Designing a nanobody against a VapC toxin

The target was a type II toxin-antitoxin system VapC family toxin from Candidatus Accumulibacter.

Target sequence: MTTVLVDSCVIIDLLAAESDWYEWAMATISALSESRALAINQIIYAEIAAVYDTPADLELALAPFEFIRLSLPWEAAFLSGTAYRIYRQRGGHRRSPLPDFYIGAHAMTAGMALLTRDETRYRGYFPRLRLITPTTE

Starting nanobody, numbered sequentially: QVQLQESGGGLVQAGGSLRLSCAASGTLISKYFMGWYRQAPGKQREWVAGISINGRTFYADFVKGRFTISRDNAKNTVFLQMNSLKPEDTAVYYCNRPHLSRFGGGVPWGKGTQVTVSS

Predicted structure:
């Protein structure tokens, strides 16, 4: 059974009941959790952490969803650097790889689908990555 | 204005049972992941059990097999059936939903309901 990596934007939608995407995120997470393992990594955790005051508050919010916590593999880190090189060749100006490169590379190298709202951000660098988005069925 | 009222706590001997209720107003619990949480004196609040919008239930390891979460959408109420109670279960119990701390959308914690399990 394939594990699904859950992007931070989806988790933020789950936690912000007034998000336009709350109902989609909640329904999707609930349905996937019936048959799939749901995972996050440190990059995703860090992005969510930006909106919490303490680790204890964040852990309390995440506990009900039972996300598996995965470490970023070295192979994914290398692929993230490759995506960054392509980003720079396309005229990008950021001085380090974007969080999306780490997240997309992790999903690719570990054979996971990625649950996200930001389809365009990932397809440009990971065209074979399986995405679960509001527009896919 | 969202309000959550917990009830059903009390003093019970180890091995006993209690049924907690959480009546909600100002929101429909059917639209949210709802949870029970607890806080013992001097400890951090911890998640106990949850129920998703499609009715799937989730439990912290320390209560699996002993507690059952349920809800009645028509009564807008969430329940926690607690069996085989242990002194370690002594705490104030709260219901709520997961939320961001910085961006709003959270529901204020209610007063909770005290559960005391004597040995």
């Amino acid at each position: 059974m394939t594990t699904v990596l859950v992007d931070s934007c989806v988790i933020i939608d789950l936690l912000a009941a007034e998000s336009d995407w709350y109902e989609w995120a909640m329904a999707t997470i609930s349905a996937l959790s019936e048959s799939r393992a749901l995972a996050i990594n440190q990059i995703i955790y860090a992005e969510i952490a930006a909106v919490y005051d303490t680790p204890a508050d964040l852990e309390l919010a995440l506990a009900p969803f039972e996300f598996i916590r995965l470490s970023l593999p070295w192979e994914a880190a290398f692929l993230s650097g490759t995506a960054y090189r392509i980003y720079r060749q396309r005229g990008g100006h950021r001085r380090s790889p974007l969080p999306d490169f780490y997240i997309g590379a992790h999903a690719m190298t570990a054979g996971m689908a990625l649950l996200t709202r930001d389809e365009t951000r990932y397809r440009g660098y990971f065209p074979r990555l399986r995405l679960i988005t509001p527009t896919t069925e | 204005q969202v309000q959550l009222q917990e009830s059903g706590g009390g003093l019970v001997q180890a091995g006993g049972s209690l049924r907690l209720s959480c009546a909600a107003s100002g929101t429909l619990i059917s639209k949210y992941f709802m949870g029970w949480y607890r806080q013992a004196p001097g400890k951090q609040r911890e998640w106990v059990a949850g129920i998703s919008i499609n009715g799937r239930t989730f439990y912290a390891d320390f209560v699996k097999g002993r507690f059952t979460i349920s809800r009645d959408n028509a009564k807008n109420t969430v329940f926690l059936q607690m069996n085989s109670l242990k002194p370690e279960d002594t705490a104030v119990y709260y219901c709520n939903r997961p939320h961001l701390s910085r961006f709003g959308g959270g529901v204020p914690w209610g007063k909770g309901t005290q559960v005391t399990v004597s040995s």

All structures and binding outcomes here are computed predictions, with no experimental measurements behind them.

The first step changed the binder's I to F at position 53 and P to D at position 98. I53, in CDR2, lay against target M26 and A27, and P98, in CDR3, against target A61, P64 and F65. Computed binding fell sharply, and the starting design remained the parent. The variant could not be placed reliably. Putting a charge against that nonpolar patch was a plausible cause.

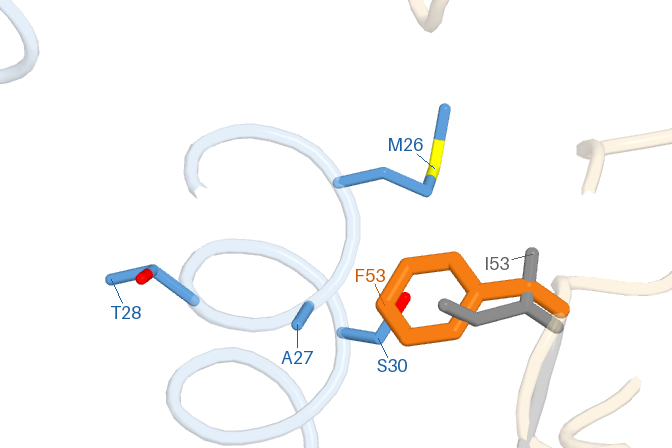
I to F at position 53, overlaid on the parent's pose near target M26, A27 and S30, with the old side chain gray, the new one orange and target residues blue. Here and below, any dashes link polar atoms that lie close in one sampled model; the description keeps to bonds found in a majority of the models.

Next came F to Y at position 58 in CDR2 and R to M at position 102 in CDR3, which touched target E66 and V51 respectively. Predicted affinity was about the same, so the parent stayed. Y58 only grazed target S33, P64 and E66, while M102 kept the V51 contact, suggesting that it needed no charge.

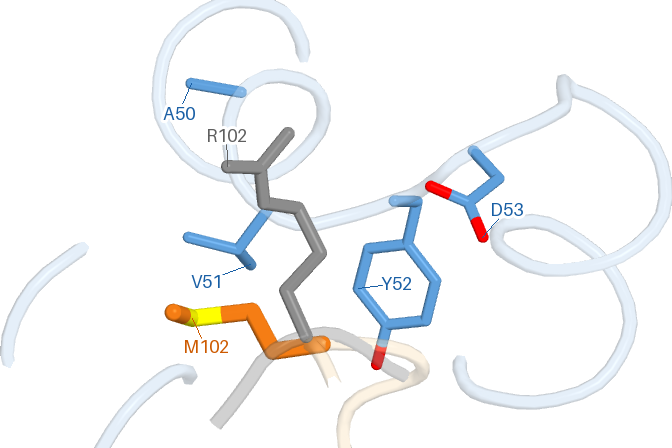
R to M at position 102, near target V51 and D53.

The third step paired N to P at position 54 with R to K at position 97. N54 hydrogen-bonded to target E34, and R97 brushed target A17. The variant was far less likely to bind, by the model, and was dropped. It had no dependable pose. Proline cannot donate that hydrogen bond and may have distorted CDR2, but either substitution could have been responsible.

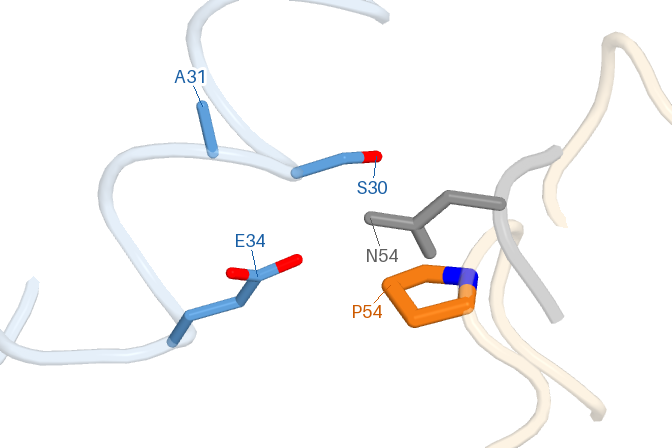
N to P at position 54, near target S30 and E34.

Step four made F to V at position 58, beside target E66, and S to A at position 101, against target Y52. Computed binding went up, and this became the parent. Both new residues kept those contacts, and the binder's R102 gained a salt bridge to target D53. The smaller side chains may have let the loops settle better, though their contributions could not be separated.

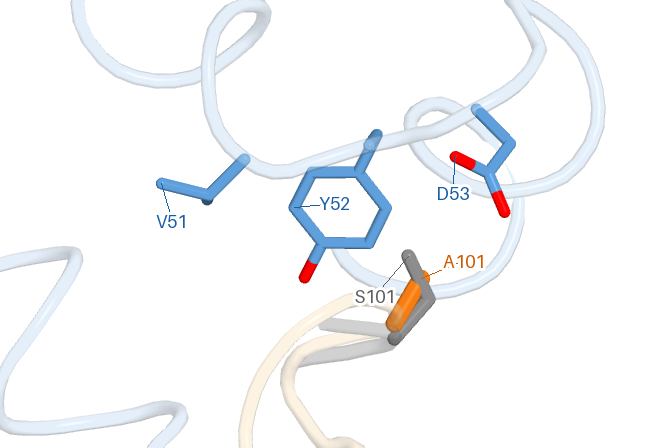
S to A at position 101, near target V51, Y52 and D53.

Step five tried I to Y at position 53 and R to I at position 102. I53 touched target M26 and A27. Besides its salt bridge, R102 contacted target V51 and shared a backbone hydrogen bond with it. Predicted affinity hardly moved, and the parent was kept. Y53 held the same contacts, and I102 retained those with V51, so the lost salt bridge seemed dispensable. Tolerance of an aromatic at 53 also pointed toward D98 as the trouble in step one.

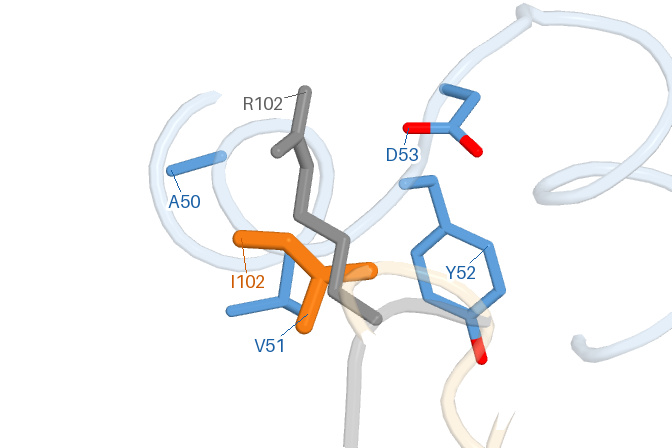
R to I at position 102, near target V51 and D53.

Then came V to A at position 58, next to target E66, and R to S at position 102, next to target V51 and D53. Computed binding held level, leaving the parent in place. A58 still reached E66, and S102 hydrogen-bonded to D53 and the V51 backbone. Neither position appeared to need bulk.

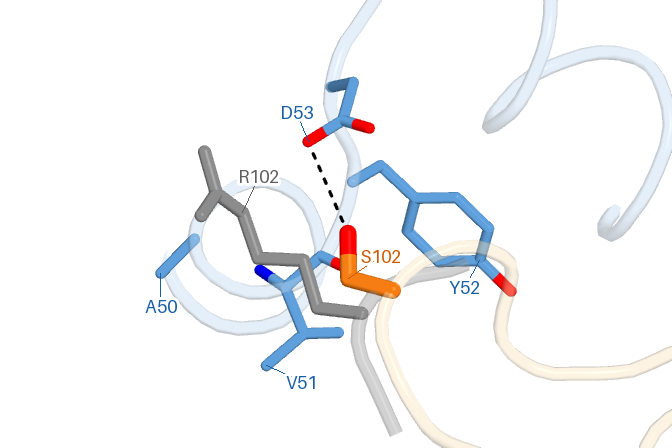
R to S at position 102, near target V51 and D53.

Step seven combined R to A at position 97, which skimmed target A17, with R to L at position 102, the partner of target V51 and D53. The pair was computed to be strongly unfavorable and was discarded. The pose shifted, with L102 meeting target L15, A16, V51 and Y52, and A97 making no steady contact. Binder Y32, P98 and H99 lost contacts with target Y22, F65 and Y52 respectively. Since 102 had accepted similar side chains, R97 was the likelier loss, perhaps as a support for CDR3.

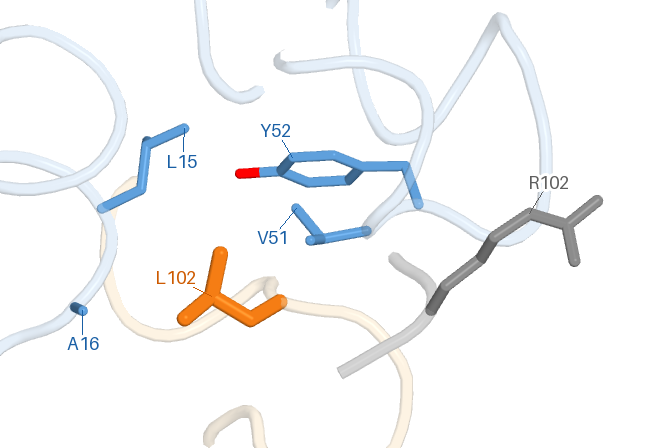
R to L at position 102, with the parent overlaid on the variant, near target L15, A16, V51 and Y52.

Step eight introduced P to W at position 98 and G to Y at position 105, both in CDR3. P98 rested against target F65, and G105 just reached target E18. Predicted affinity was much lower, and the parent stood. No reliable pose emerged. Tryptophan may have crowded the proline's site, or the two large rings may have reshaped the loop.

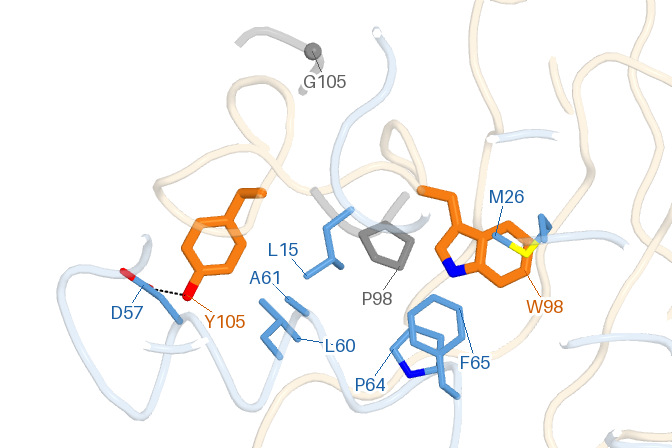
P to W at position 98 and G to Y at position 105, with target L60, A61, P64 and F65.

The next substitutions were R to Y at position 56 in CDR2 and G to V at position 105. R56 lightly touched target S33 and E34, and G105 target E18. Computed binding went down, so neither was kept. Both new residues lacked steady contacts. Arginine probably suited the polar, acidic patch better, though a branched valine could also have strained CDR3.

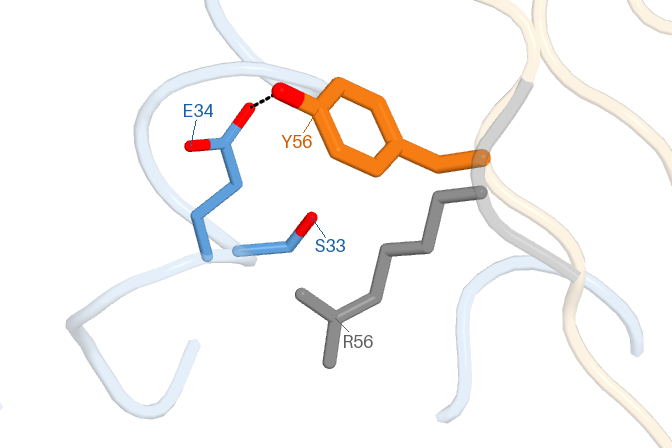
R to Y at position 56, near target S33 and E34.

Step ten changed V to H at position 58, by target E66, and L to Y at position 100. L100 nestled against target L15, A16 and Y52, with a backbone hydrogen bond to L15. The variant was about as likely to bind, by the model, and the parent stayed. H58 added a hydrogen bond to E66. Y100 touched L15 and V51 and preserved the backbone bond, which may have mattered more than side chain shape.

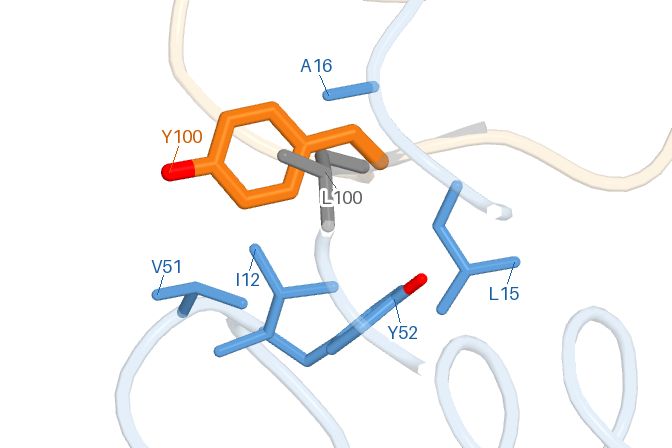
L to Y at position 100, near target L15, A16, V51 and Y52.

Step eleven made Y to W at position 32 in CDR1, which contacted target A17 and Y22, and F to Y at position 103, which contacted target V51. Predicted affinity was essentially unchanged, and neither was adopted. W32 held only Y22, and Y103 had no steady contact, so the lost contacts were probably minor.

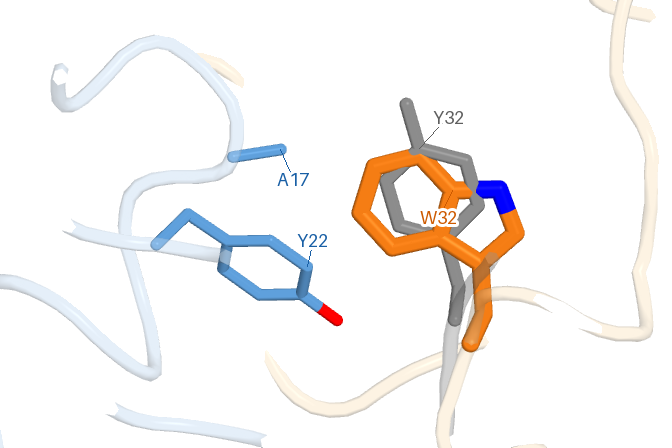
Y to W at position 32, near target A17 and Y22.

Step twelve brought F to P at position 33 and R to S at position 102. F33, in CDR1, leaned on target M26 and P64, while R102 engaged target V51 and D53. Computed binding dropped steeply, and the parent was retained. The model found no trustworthy pose. S102 had been tolerated in step six, which implicated P33, as it removed an aromatic from a hydrophobic patch and constrained the backbone.

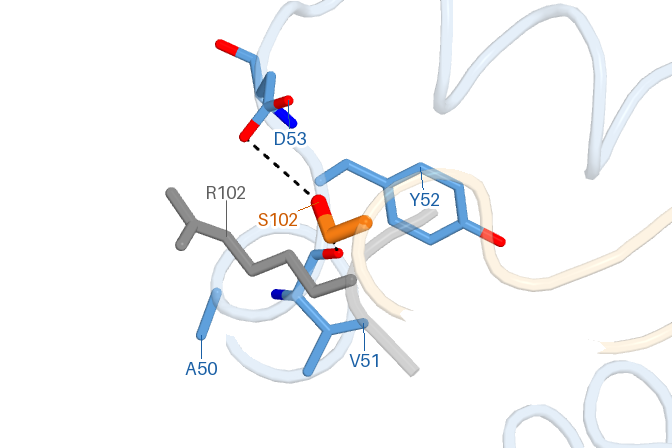
R to S at position 102, shown with target A50, V51, Y52 and D53.

Step thirteen tried Y to W at position 32, by target A17 and Y22, with R to W at position 102, by target V51 and D53. The pair was computed to be roughly neutral, so the parent carried on. W32 kept both contacts, W102 held V51 and hydrogen-bonded to D53, and binder R56 gained contact with target E34. Both sites apparently had room for a large ring.

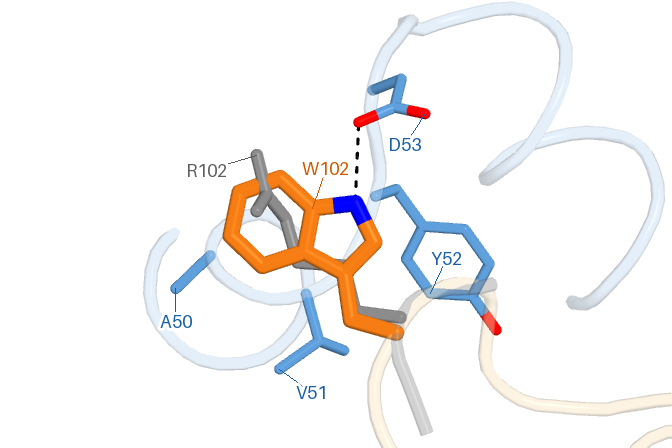
R to W at position 102, near target V51 and D53.

Step fourteen used H to S at position 99 and R to G at position 102. H99 hydrogen-bonded through its backbone to target Y52, and R102 still bound target V51 and D53. Predicted affinity was higher, making this the new parent. S99 kept the backbone bond, and G102 only grazed V51. Over in CDR2, R56 gained contact with target S30 and a salt bridge to target E34. A less bulky CDR3 may have seated the binder better, but neither substitution was tested alone.

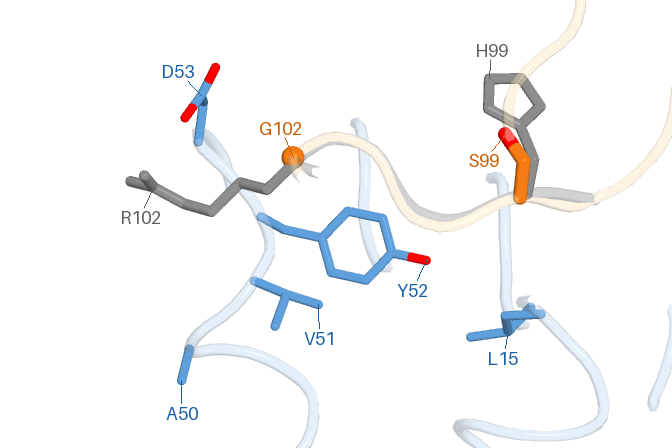
H to S at position 99 and R to G at position 102, near target L15, V51, Y52 and D53.

Step fifteen made P to L at position 98, against target A61 and F65, and F to L at position 103, against target V51. This variant was much less likely to bind, by the model, and was set aside. L98 kept its neighbors and added target L15, but L103 lost steady contact and binder A101 left target Y52. The contacts did not explain so large a drop, although proline's rigidity may have been shaping CDR3.

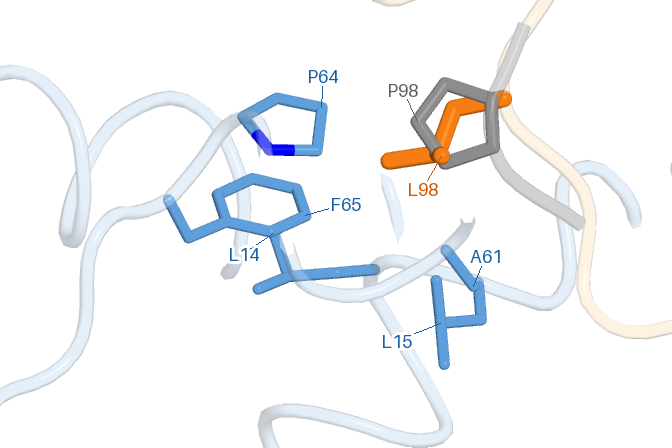
P to L at position 98, near target L15, A61 and F65.

Next were V to L at position 58, which brushed target P64 and E66, and F to W at position 103, which touched target V51. Computed binding went far down, and the parent stayed. L58 made the same light contacts, W103 added a hydrogen bond to the V51 backbone, and binder R56 lost target S30. These small differences gave no clear reason for the result.

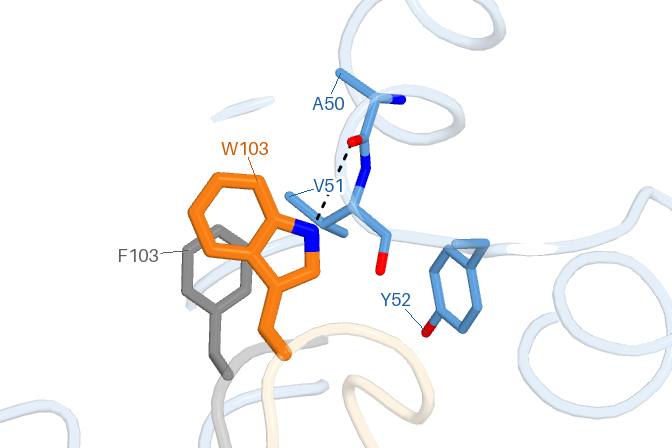
F to W at position 103, near target A50, V51 and Y52.

Step seventeen changed the binder's S to F at position 52 in CDR2 and G to D at position 105. S52 scarcely reached target S30, and G105 had no steady contact. The pair was computed to be favorable and was kept. F52 settled against target M26, S30 and F65, while D105 stayed off the target. Binder I53 gained target Y22 and R56 gained target S33, although R56 lost its salt bridge and P98 lost target A61. Filling a largely hydrophobic gap was the likely benefit, but an indirect effect of D105 could not be excluded.

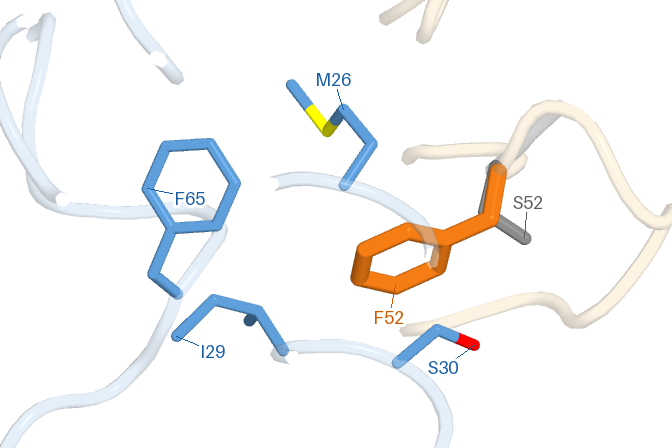
S to F at position 52, near target M26, I29, S30 and F65.

That variant was the best overall, with a confidently modelled interface and much higher predicted affinity than the start. It carried F52, V58, S99, A101, G102 and D105.

Final sequence: QVQLQESGGGLVQAGGSLRLSCAASGTLISKYFMGWYRQAPGKQREWVAGIFINGRTVYADFVKGRFTISRDNAKNTVFLQMNSLKPEDTAVYYCNRPSLAGFGDGVPWGKGTQVTVSS

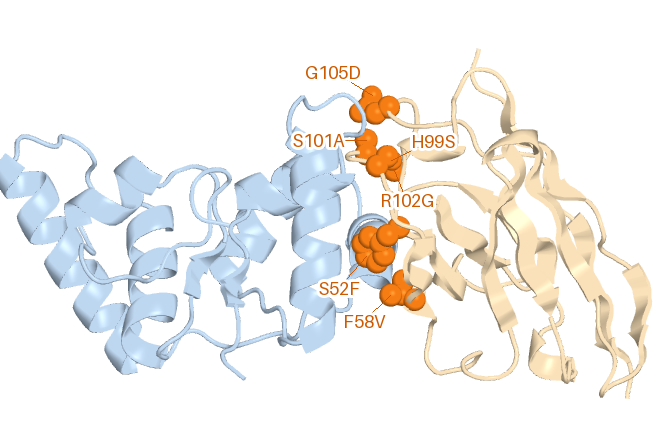
The final complex, with the target pale blue, the binder pale orange and side chains that differ from the start as orange spheres.

Overall, the predictions favored covering target Y22, M26, P64 and F65 with aromatic and nonpolar side chains, here the binder's Y32, F33, F52, I53 and P98. Framework Y37, R45 and W109 surrounded target L60, and W47 met target A63 and P64. Binder positions 99 and 100 supplied backbone hydrogen bonds to target Y52 and L15, with serine sufficient at 99 and leucine or tyrosine at 100. Arginine at 56 suited target S30, S33 and E34.

Position 102 accepted many side chains and needed no salt bridge, and 58 was mostly tolerant. The predictions argued against replacing P98 or R97, putting proline at 33 or 54, or using tyrosine at 56 or leucine or tryptophan at 103, although each of those warnings came from paired substitutions.